User: The target is Cupin, from Bacillaceae.

Target sequence: MEIKSLSEYQEFSETSFKKQIIFQKQESVVFKLNFMPGQALPLHKHPGTQVYLLVLEGVGEVQLEEEKKKVTTGDVIHVDGDELFAFANTGDTKTSLYVFLNKIPDERYAKNI

Starting binder: SREEQERIVREFLEKLRELLSQPNPDRDEVIRLIDEFVDKHPKAMDILAEMIKAMPKEERERIKKGLEKLFIDQAWYIDNVLIILSILAAAQ

Here is the predicted structure of the unmutated complex.
């Protein structure tokens, strides 16, 4: 069992967004993305994965392919890793995202028993 | 020193430009160049951002488009590429 406090994951930079790994297990990773105002995570894919994001603090704009949508603290977001995704801190305060990048090892784990 | 860091950034940008100008740029070579720079020279990142902001807009766009074309469809092992792209975008 591992327990960590997000208060330990508060690294921010004036130069670029920061990524801090919280957990790394086999085919999954949990990390925190930290954005000063105006910083962005560029358009990209995570092929073969499922991406789950929680807006921990602040506001911003997500982009999925050509569609853009505003998000705020407490919003949860799912993105299929085969699709293009971007995020920008469009606010005037710090924004942080809790990100879970997941690839289940076998569909049998997703079946009812 | 700042002078040494400016030289490191200039050499990095020259090599990056060179790799991206090839007809079919080698993705792994570009990743290695960027990873080596970001991991070995974290104190040079502010100078990189300054020099990117100071370069001609056309040159910034060429680098940005080159990286986007090469990496937009894959994010595994490209975290440092995404950092460089974010710095390029912020200079606009």
């Amino acid at each position: 069992m591992e327990i960590k406090s997000l208060s330990e994951y508060q690294e921010f930079s004036e130069t670029s967004f920061k990524k801090q790994i919280i957990f790394q297990k086999q085919e999954s990773v949990v990390f925190k993305l930290n954005f000063m105002p105006g910083q962005a995570l560029p358009l990209h894919k995570h092929p073969g994965t499922q991406v789950y994001l929680l807006v921990l603090e602040g506001v911003g704009e997500v982009q999925l392919e050509e569609e853009k949508k505003k998000v705020t603290t407490g919003d949860v977001i799912h993105v299929d890793g085969d699709e293009l995704f971007a995020f920008a801190n469009t606010g005037d305060t710090k924004t942080s995202l809790y990100v879970f990048l997941n690839k289940i090892p076998d569909e049998r784990y997703a079946k009812n028993i | 020193s700042r002078e040494e860091q400016e030289r490191i950034v200039r050499e990095f940008l020259e090599k990056l430009r060179e790799l991206l100008s090839q007809p079919n740029p080698d993705r792994d070579e570009v990743i290695r160049l960027i990873d080596e720079f970001v991991d070995k020279h974290p104190k040079a990142m502010d100078i990189l951002a300054e020099m990117i902001k100071a370069m001609p807009k056309e040159e910034r766009e060429r680098i940005k488009k080159g990286l986007e074309k090469l990496f937009i469809d894959q994010a595994w092992y490209i975290d440092n590429v995404l950092i460089i792209l974010s710095i390029l975008a912020a200079a606009q």

All structures and binding effects here are computed predictions, with no experimental measurements behind them.

What does L82I do? The binder's Leu82, in helix 5, rests against the target's Pro42 and His44.

Model: It underperforms the starting design in silico, and no reliable bound structure emerges. Isoleucine is just as hydrophobic but branches closer to the backbone, so shape probably matters here.

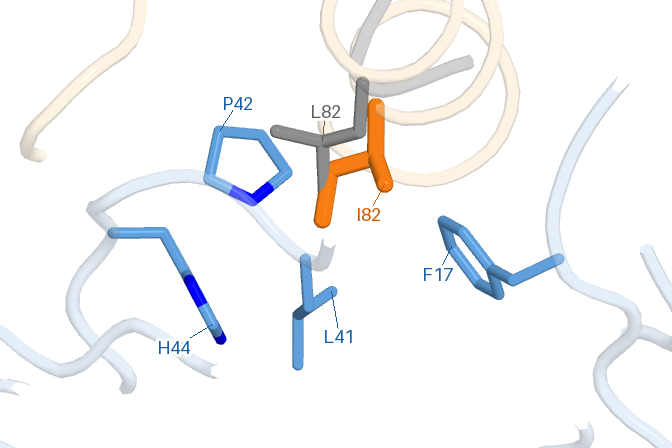
L82I beside the target's Phe17, Pro42 and His44, with the old side chain gray, the new one orange and target residues blue. Throughout, dashed lines are the polar contacts of just the one model drawn; the description keeps to bonds found in a majority of the models.

User: What about I83V? The binder's neighboring Ile83 lies against the target's Phe17.

Model: This variant is a better predicted binder and becomes the incumbent, the design that further changes build on. Val83 keeps the Phe17 contact. The binder's Ser86 gains a hydrogen bond to the backbone of target Ala40, and its Ala75 shifts from target His44 toward Pro47, while backbone hydrogen bonds to target Lys45 disappear. The smaller side chain may let the helix settle differently.

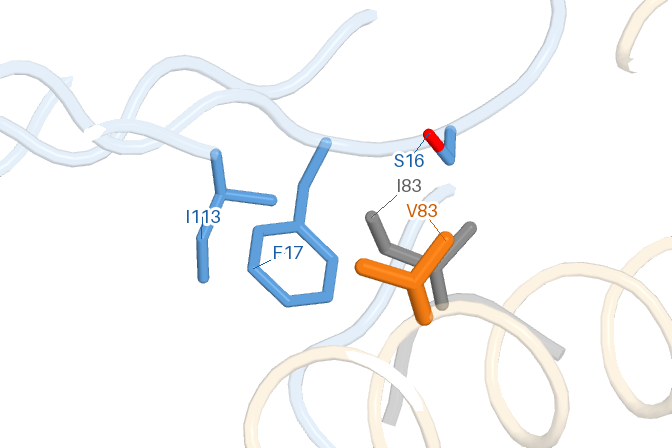
I83V with the target's Ser16, Phe17 and Ile113.

User: Suppose V83I is combined with I87Y. Val83 touches target Phe17, and the binder's Ile87 touches target Thr15 and Ser16.

Model: The pair underperforms the incumbent heavily in silico, with no dependable pose. Ile83 still allowed a bound structure in the starting design, so the bulky Tyr87 probably adds to the damage.

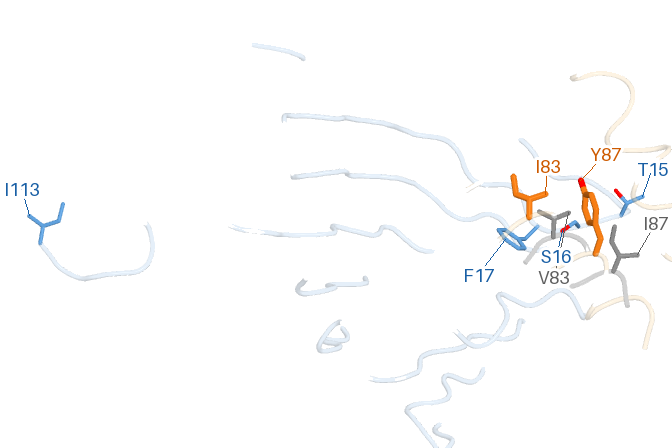
V83I and I87Y near the target's Thr15, Ser16 and Phe17.

User: And S86E? The binder's Ser86 meets target Phe17 and hydrogen-bonds to the Ala40 backbone.

Model: That gives a far poorer predicted binder, which cannot be placed with confidence. A longer, charged side chain is plausibly hard to accommodate beside an aromatic ring.

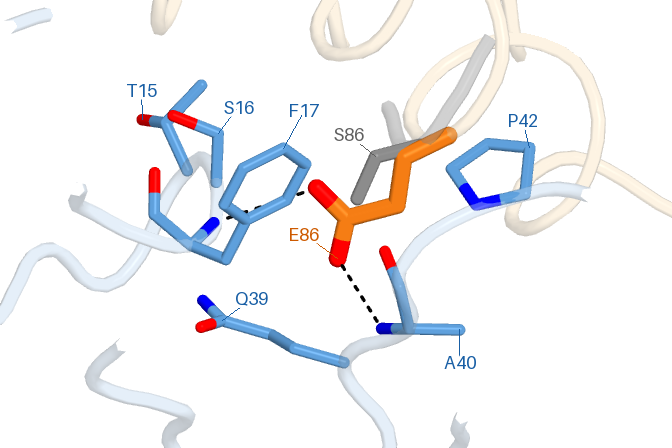
S86E with the target's Phe17, Ala40 and Pro42.

User: How does L82M fare, replacing the leucine on target Pro42 and His44?

Model: It underperforms in silico. Met82 touches target Leu41 and Pro42 but misses His44. The binder's Ala75 also loses target Pro47, and its Trp76 loses target Thr49 and Ile104. An unbranched chain seems to seat the binder differently, at a cost to the loop before helix 5.

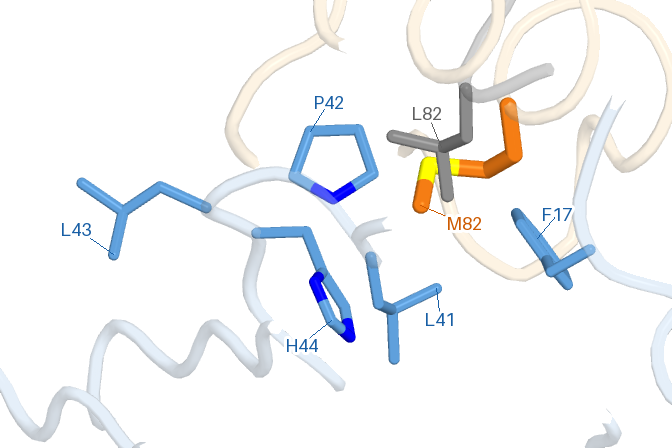
L82M beside the target's Leu41, Pro42 and His44.

User: What if L82Y puts a ring against those same target residues, Pro42 and His44?

Model: The result is a much poorer predicted binder with no trustworthy pose. Tyrosine may be too large and rigid for the space leucine fills.

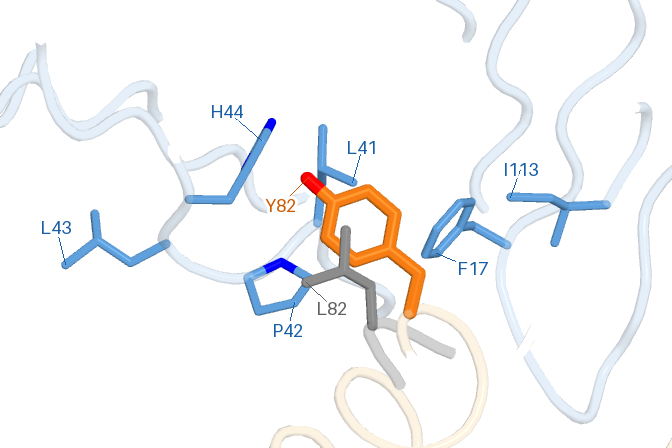
L82Y near the target's Phe17, Pro42 and His44.

User: Consider V81I with L82Q. The binder's Val81, in helix 5, has no consistent target contact, while Leu82 sits on target Pro42 and His44.

Model: In silico, this underperforms by a wide margin, and the complex is uncertain. A polar amide replacing leucine's hydrophobic tip is a plausible cause, though the two changes cannot be separated.

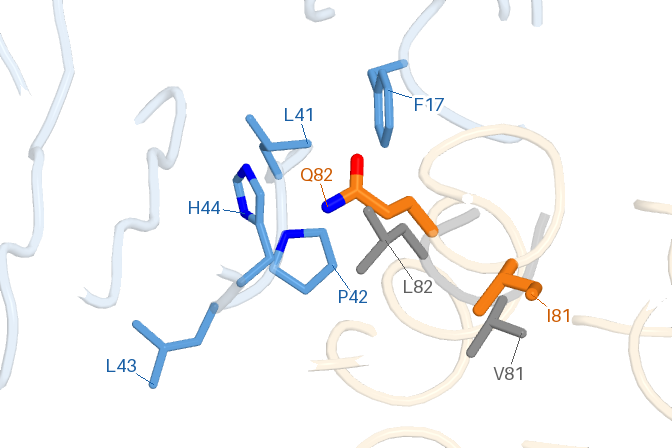
V81I and L82Q with the target's Leu41, Pro42 and His44.

User: What happens with I72T? The binder's Ile72, in helix 4, leans on target Leu43 and Leu84.

Model: It performs about the same in silico, so the incumbent stays. Thr72 only grazes Leu84, suggesting that this hydrophobic contact contributes little.

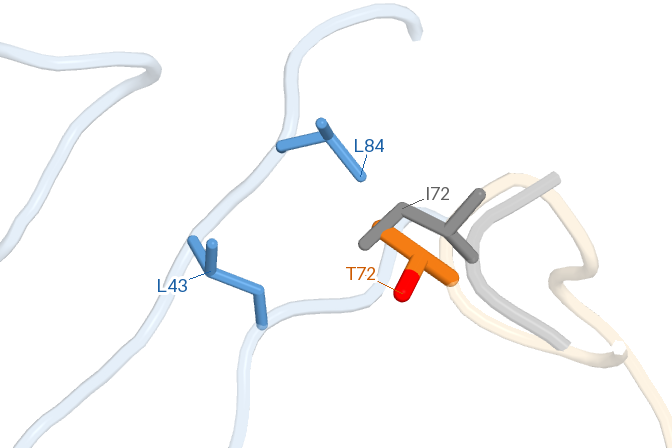
I72T beside the target's Leu43 and Leu84.

User: And D79E? The binder's Asp79, in helix 5, forms a salt bridge with target Lys19 and touches target Ile113.

Model: This is a far poorer predicted binder, with no credible placement on the target. The charge is preserved, so the extra methylene probably puts the carboxylate in an unsuitable spot.

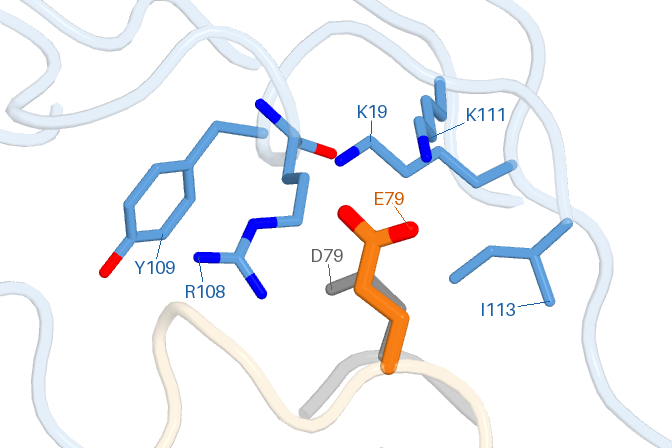
D79E with the target's Lys19, Tyr109 and Ile113.

User: Take W76M with I87L. The binder's loop residue Trp76 contacts target His46, Thr49, Ile104, Pro105 and Tyr109, and Ile87 contacts target Thr15 and Ser16.

Model: Together they underperform in silico. Met76 finds no lasting contact, and Leu87 keeps only Thr15. The binder's Tyr77 loses target Pro105 and Asp106, and its Ser86 trades the target Ala40 hydrogen bond for contact with Pro42. Losing the broad indole ring is the likelier cause, but neither change is isolated.

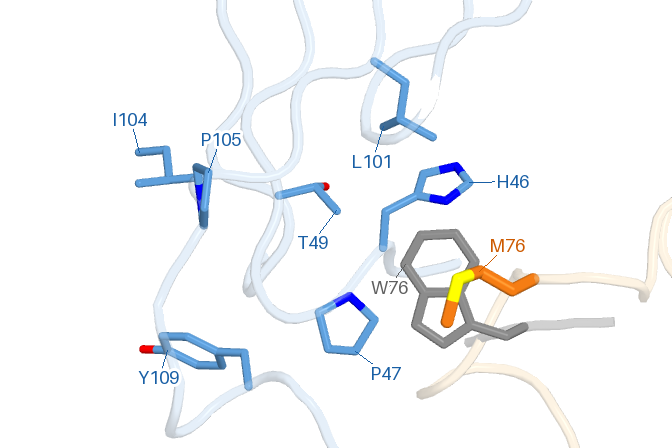
W76M among the target's His46, Thr49, Ile104 and Tyr109.

User: What about A75Q? In that loop, the binder's Ala75 touches target Lys45 and Pro47, and its backbone hydrogen-bonds to target His46.

Model: The variant is a poorer predicted binder. Gln75 holds no stable contact, and the binder's Tyr77 comes off target Pro105. A small side chain likely lets the two loops approach closely.

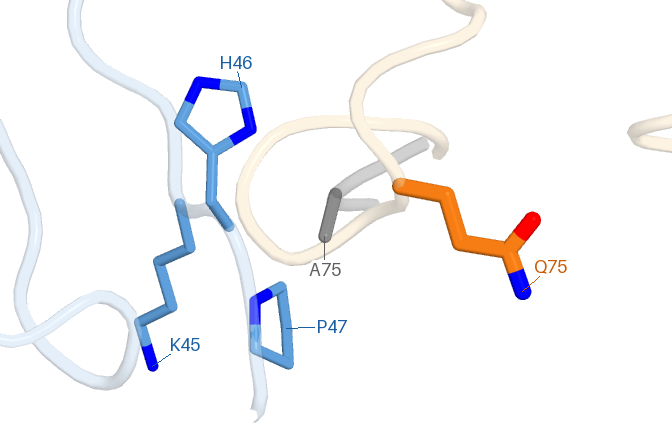
A75Q beside the target's Lys45, His46 and Pro47.

User: Now pair A75Y with L82Q. Ala75 lies along target Lys45, His46 and Pro47, and Leu82 on target Pro42 and His44.

Model: This underperforms severely in silico and yields no reliable complex. Crowding at the binder's loop and lost hydrophobic packing in its helix could both contribute.

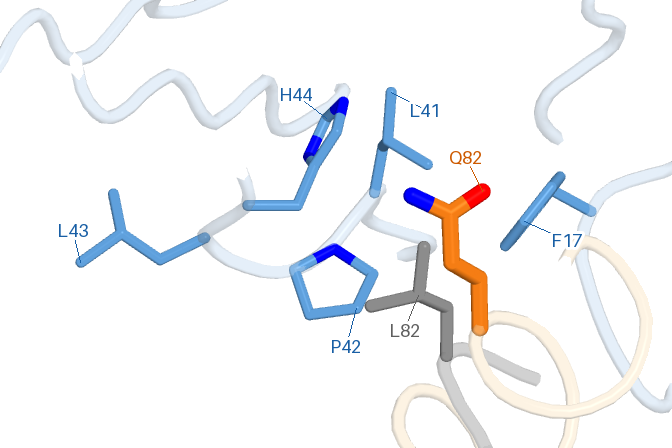
L82Q near the target's Phe17, Pro42 and His44.

User: And A75Y with D79V? That alters the alanine along target Lys45 to Pro47 and the aspartate touching target Lys19 and Ile113.

Model: It is a much poorer predicted binder, again without a convincing pose. Valine cannot form the salt bridge, and tyrosine may crowd the loop, but their shares are unknown.

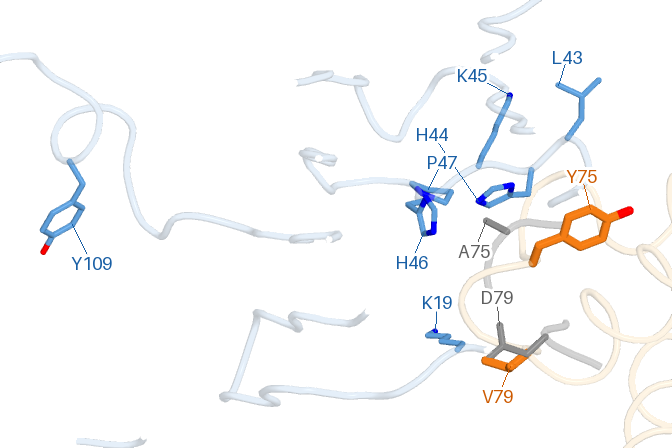
A75Y and D79V with the target's Lys19, Lys45, His46 and Pro47.

User: How about S86Q, replacing the serine that meets target Phe17 and the Ala40 backbone?

Model: It underperforms in silico. Gln86 hydrogen-bonds to the target's Phe17 backbone and touches Phe17, Gln39, Ala40 and Pro42, but the binder's Ala75 loses target Pro47. Extra length may displace the binder despite the added contacts. Glutamate fares worse still, suggesting that charge is a further burden.

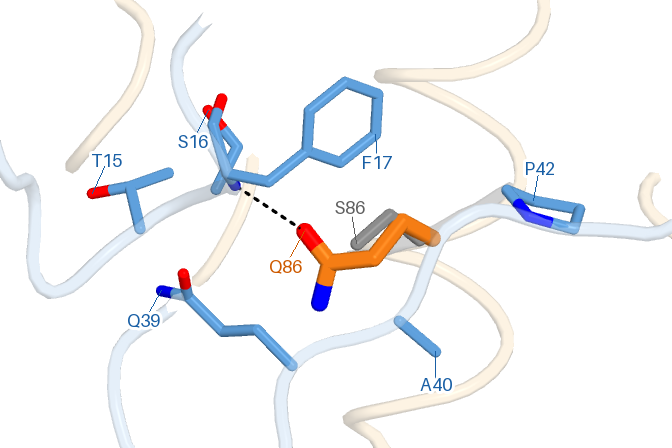
S86Q among the target's Phe17, Gln39, Ala40 and Pro42.

User: What do D46E and F71V do together? The binder's Asp46, in helix 3, hydrogen-bonds to target Thr15, and its Phe71, in helix 4, has no regular target contact.

Model: They outperform the incumbent in silico, and both are carried forward. Glu46 only brushes Thr15, and Val71 makes no persistent contact. The hydrogen bond appears dispensable, but the contacts do not explain the gain, and neither change can take the credit alone.

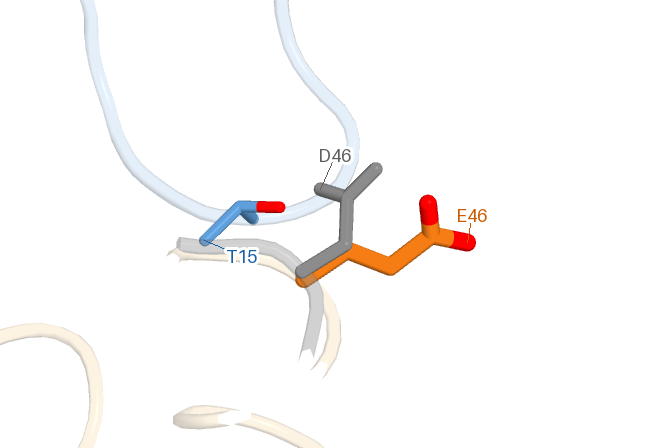
D46E beside the target's Thr15.

User: Consider A49I with L82A. The binder's Ala49, in helix 3, skims target Thr15, while Leu82 covers target Pro42 and His44.

Model: The combination is a far poorer predicted binder, and its position on the target is unresolved. Alanine probably leaves leucine's space unfilled, although Ile49 may contribute too.

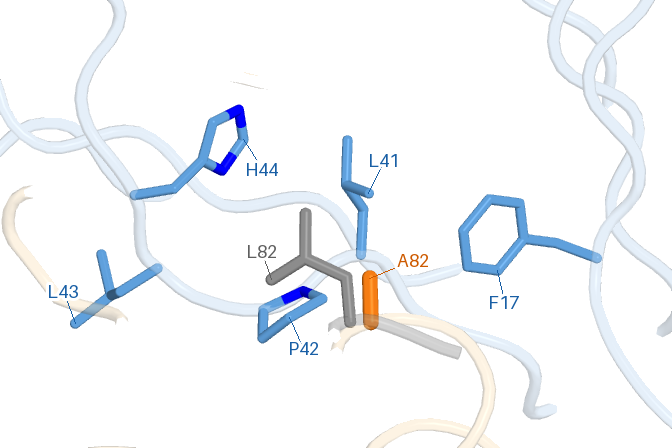
L82A with the target's Leu41, Pro42 and His44.

User: And R27Y? The binder's Arg27, in helix 2, makes no sustained contact with the target.

Model: This outperforms the incumbent in silico and replaces it. Tyr27 has no steady contact either. Elsewhere, binder Val71 gains target His44, binder Trp76 gains target Pro47, and binder Ser86 gains target Pro42. The hydrogen bonds from Ala75 to target His46 and from Ser86 to target Ala40 disappear. The effect is presumably indirect, perhaps through the binder's own fold.

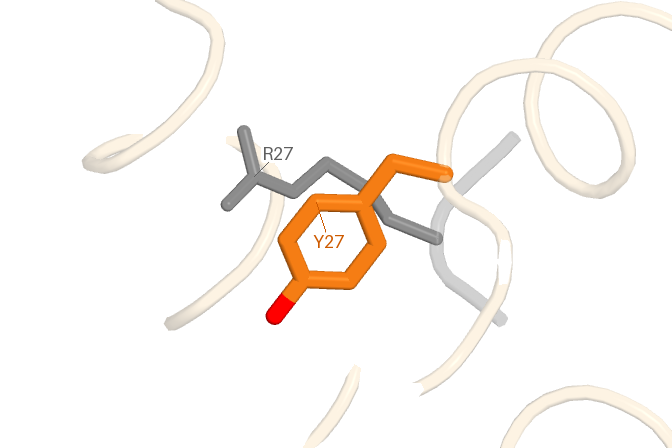
R27Y, with no target residue close enough to be drawn.

User: What about D79Q with L85Y? Asp79 pairs with target Lys19, and the binder's Leu85, in helix 5, rests on target Pro42.

Model: The variant underperforms sharply in silico, with no well-defined complex. Glutamine is both neutral and longer than aspartate, which may explain it, but the added bulk of Tyr85 cannot be ruled out.

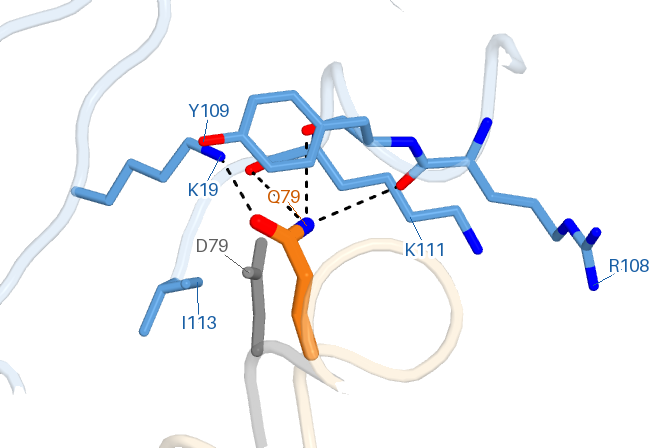
D79Q near the target's Lys19, Tyr109 and Ile113.

User: And I72A with D79L? Ile72 touches target Leu84, and Asp79 makes the salt bridge to target Lys19.

Model: That is a much poorer predicted binder, lacking a dependable pose. Because the binder tolerates threonine at position 72, the lost salt bridge is the stronger suspect, though this pair does not prove it.

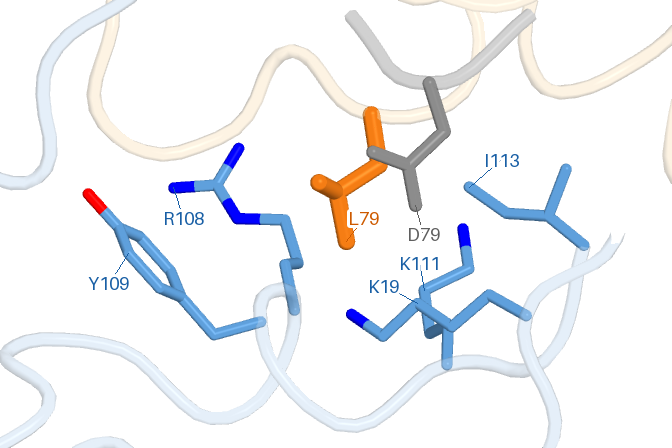
D79L with the target's Lys19, Tyr109 and Ile113.

User: Which design comes out best, and what does this target want from a binder?

Model: The best carries R27Y, D46E, F71V and I83V. It is a far better predicted binder than the start, with a confidently modelled interface.

Final binder: SREEQERIVREFLEKLRELLSQPNPDYDEVIRLIDEFVDKHPKAMEILAEMIKAMPKEERERIKKGLEKLVIDQAWYIDNVLVILSILAAAQ

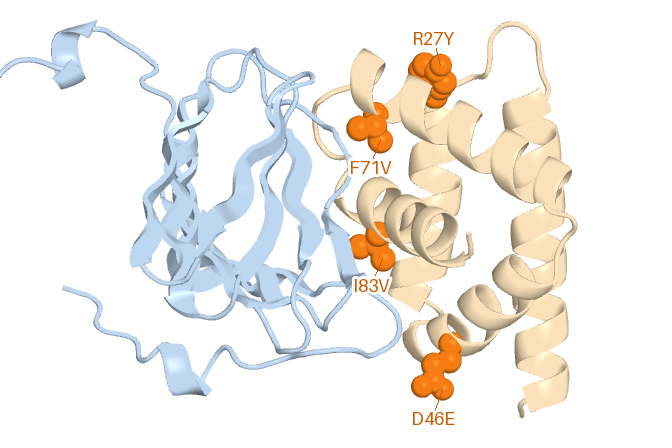
The whole final complex, with the target pale blue, the binder pale orange and side chains that differ from the start as orange spheres.

The predictions favor a close fit between the binder's helix 5 and the target surface around Phe17, Lys19, Pro42 and His44. The binder's Leu82 and Asp79 look especially demanding: leucine suits Pro42 and His44, and a short acidic side chain suits Lys19. Even the similar isoleucine and glutamate, respectively, do worse.

Against target Phe17, the predictions prefer valine to isoleucine at binder position 83, and a small, neutral serine at 86. The binder's Leu85 on target Pro42 and Ile87 on target Thr15 and Ser16 complete the helix's contacts, though neither is changed on its own.

In the binder's loop, they favor a small Ala75 against target Pro47 and probably the broad aromatic Trp76 against target His46, Pro47, Thr49 and Leu101. Binder position 72 looks more forgiving, and Tyr27 and the pairing of Glu46 with Val71 are favored for reasons the contacts leave unclear.

What the predictions disfavor is added length at binder positions 75 and 86, reshaping Leu82, and lengthening or neutralizing Asp79.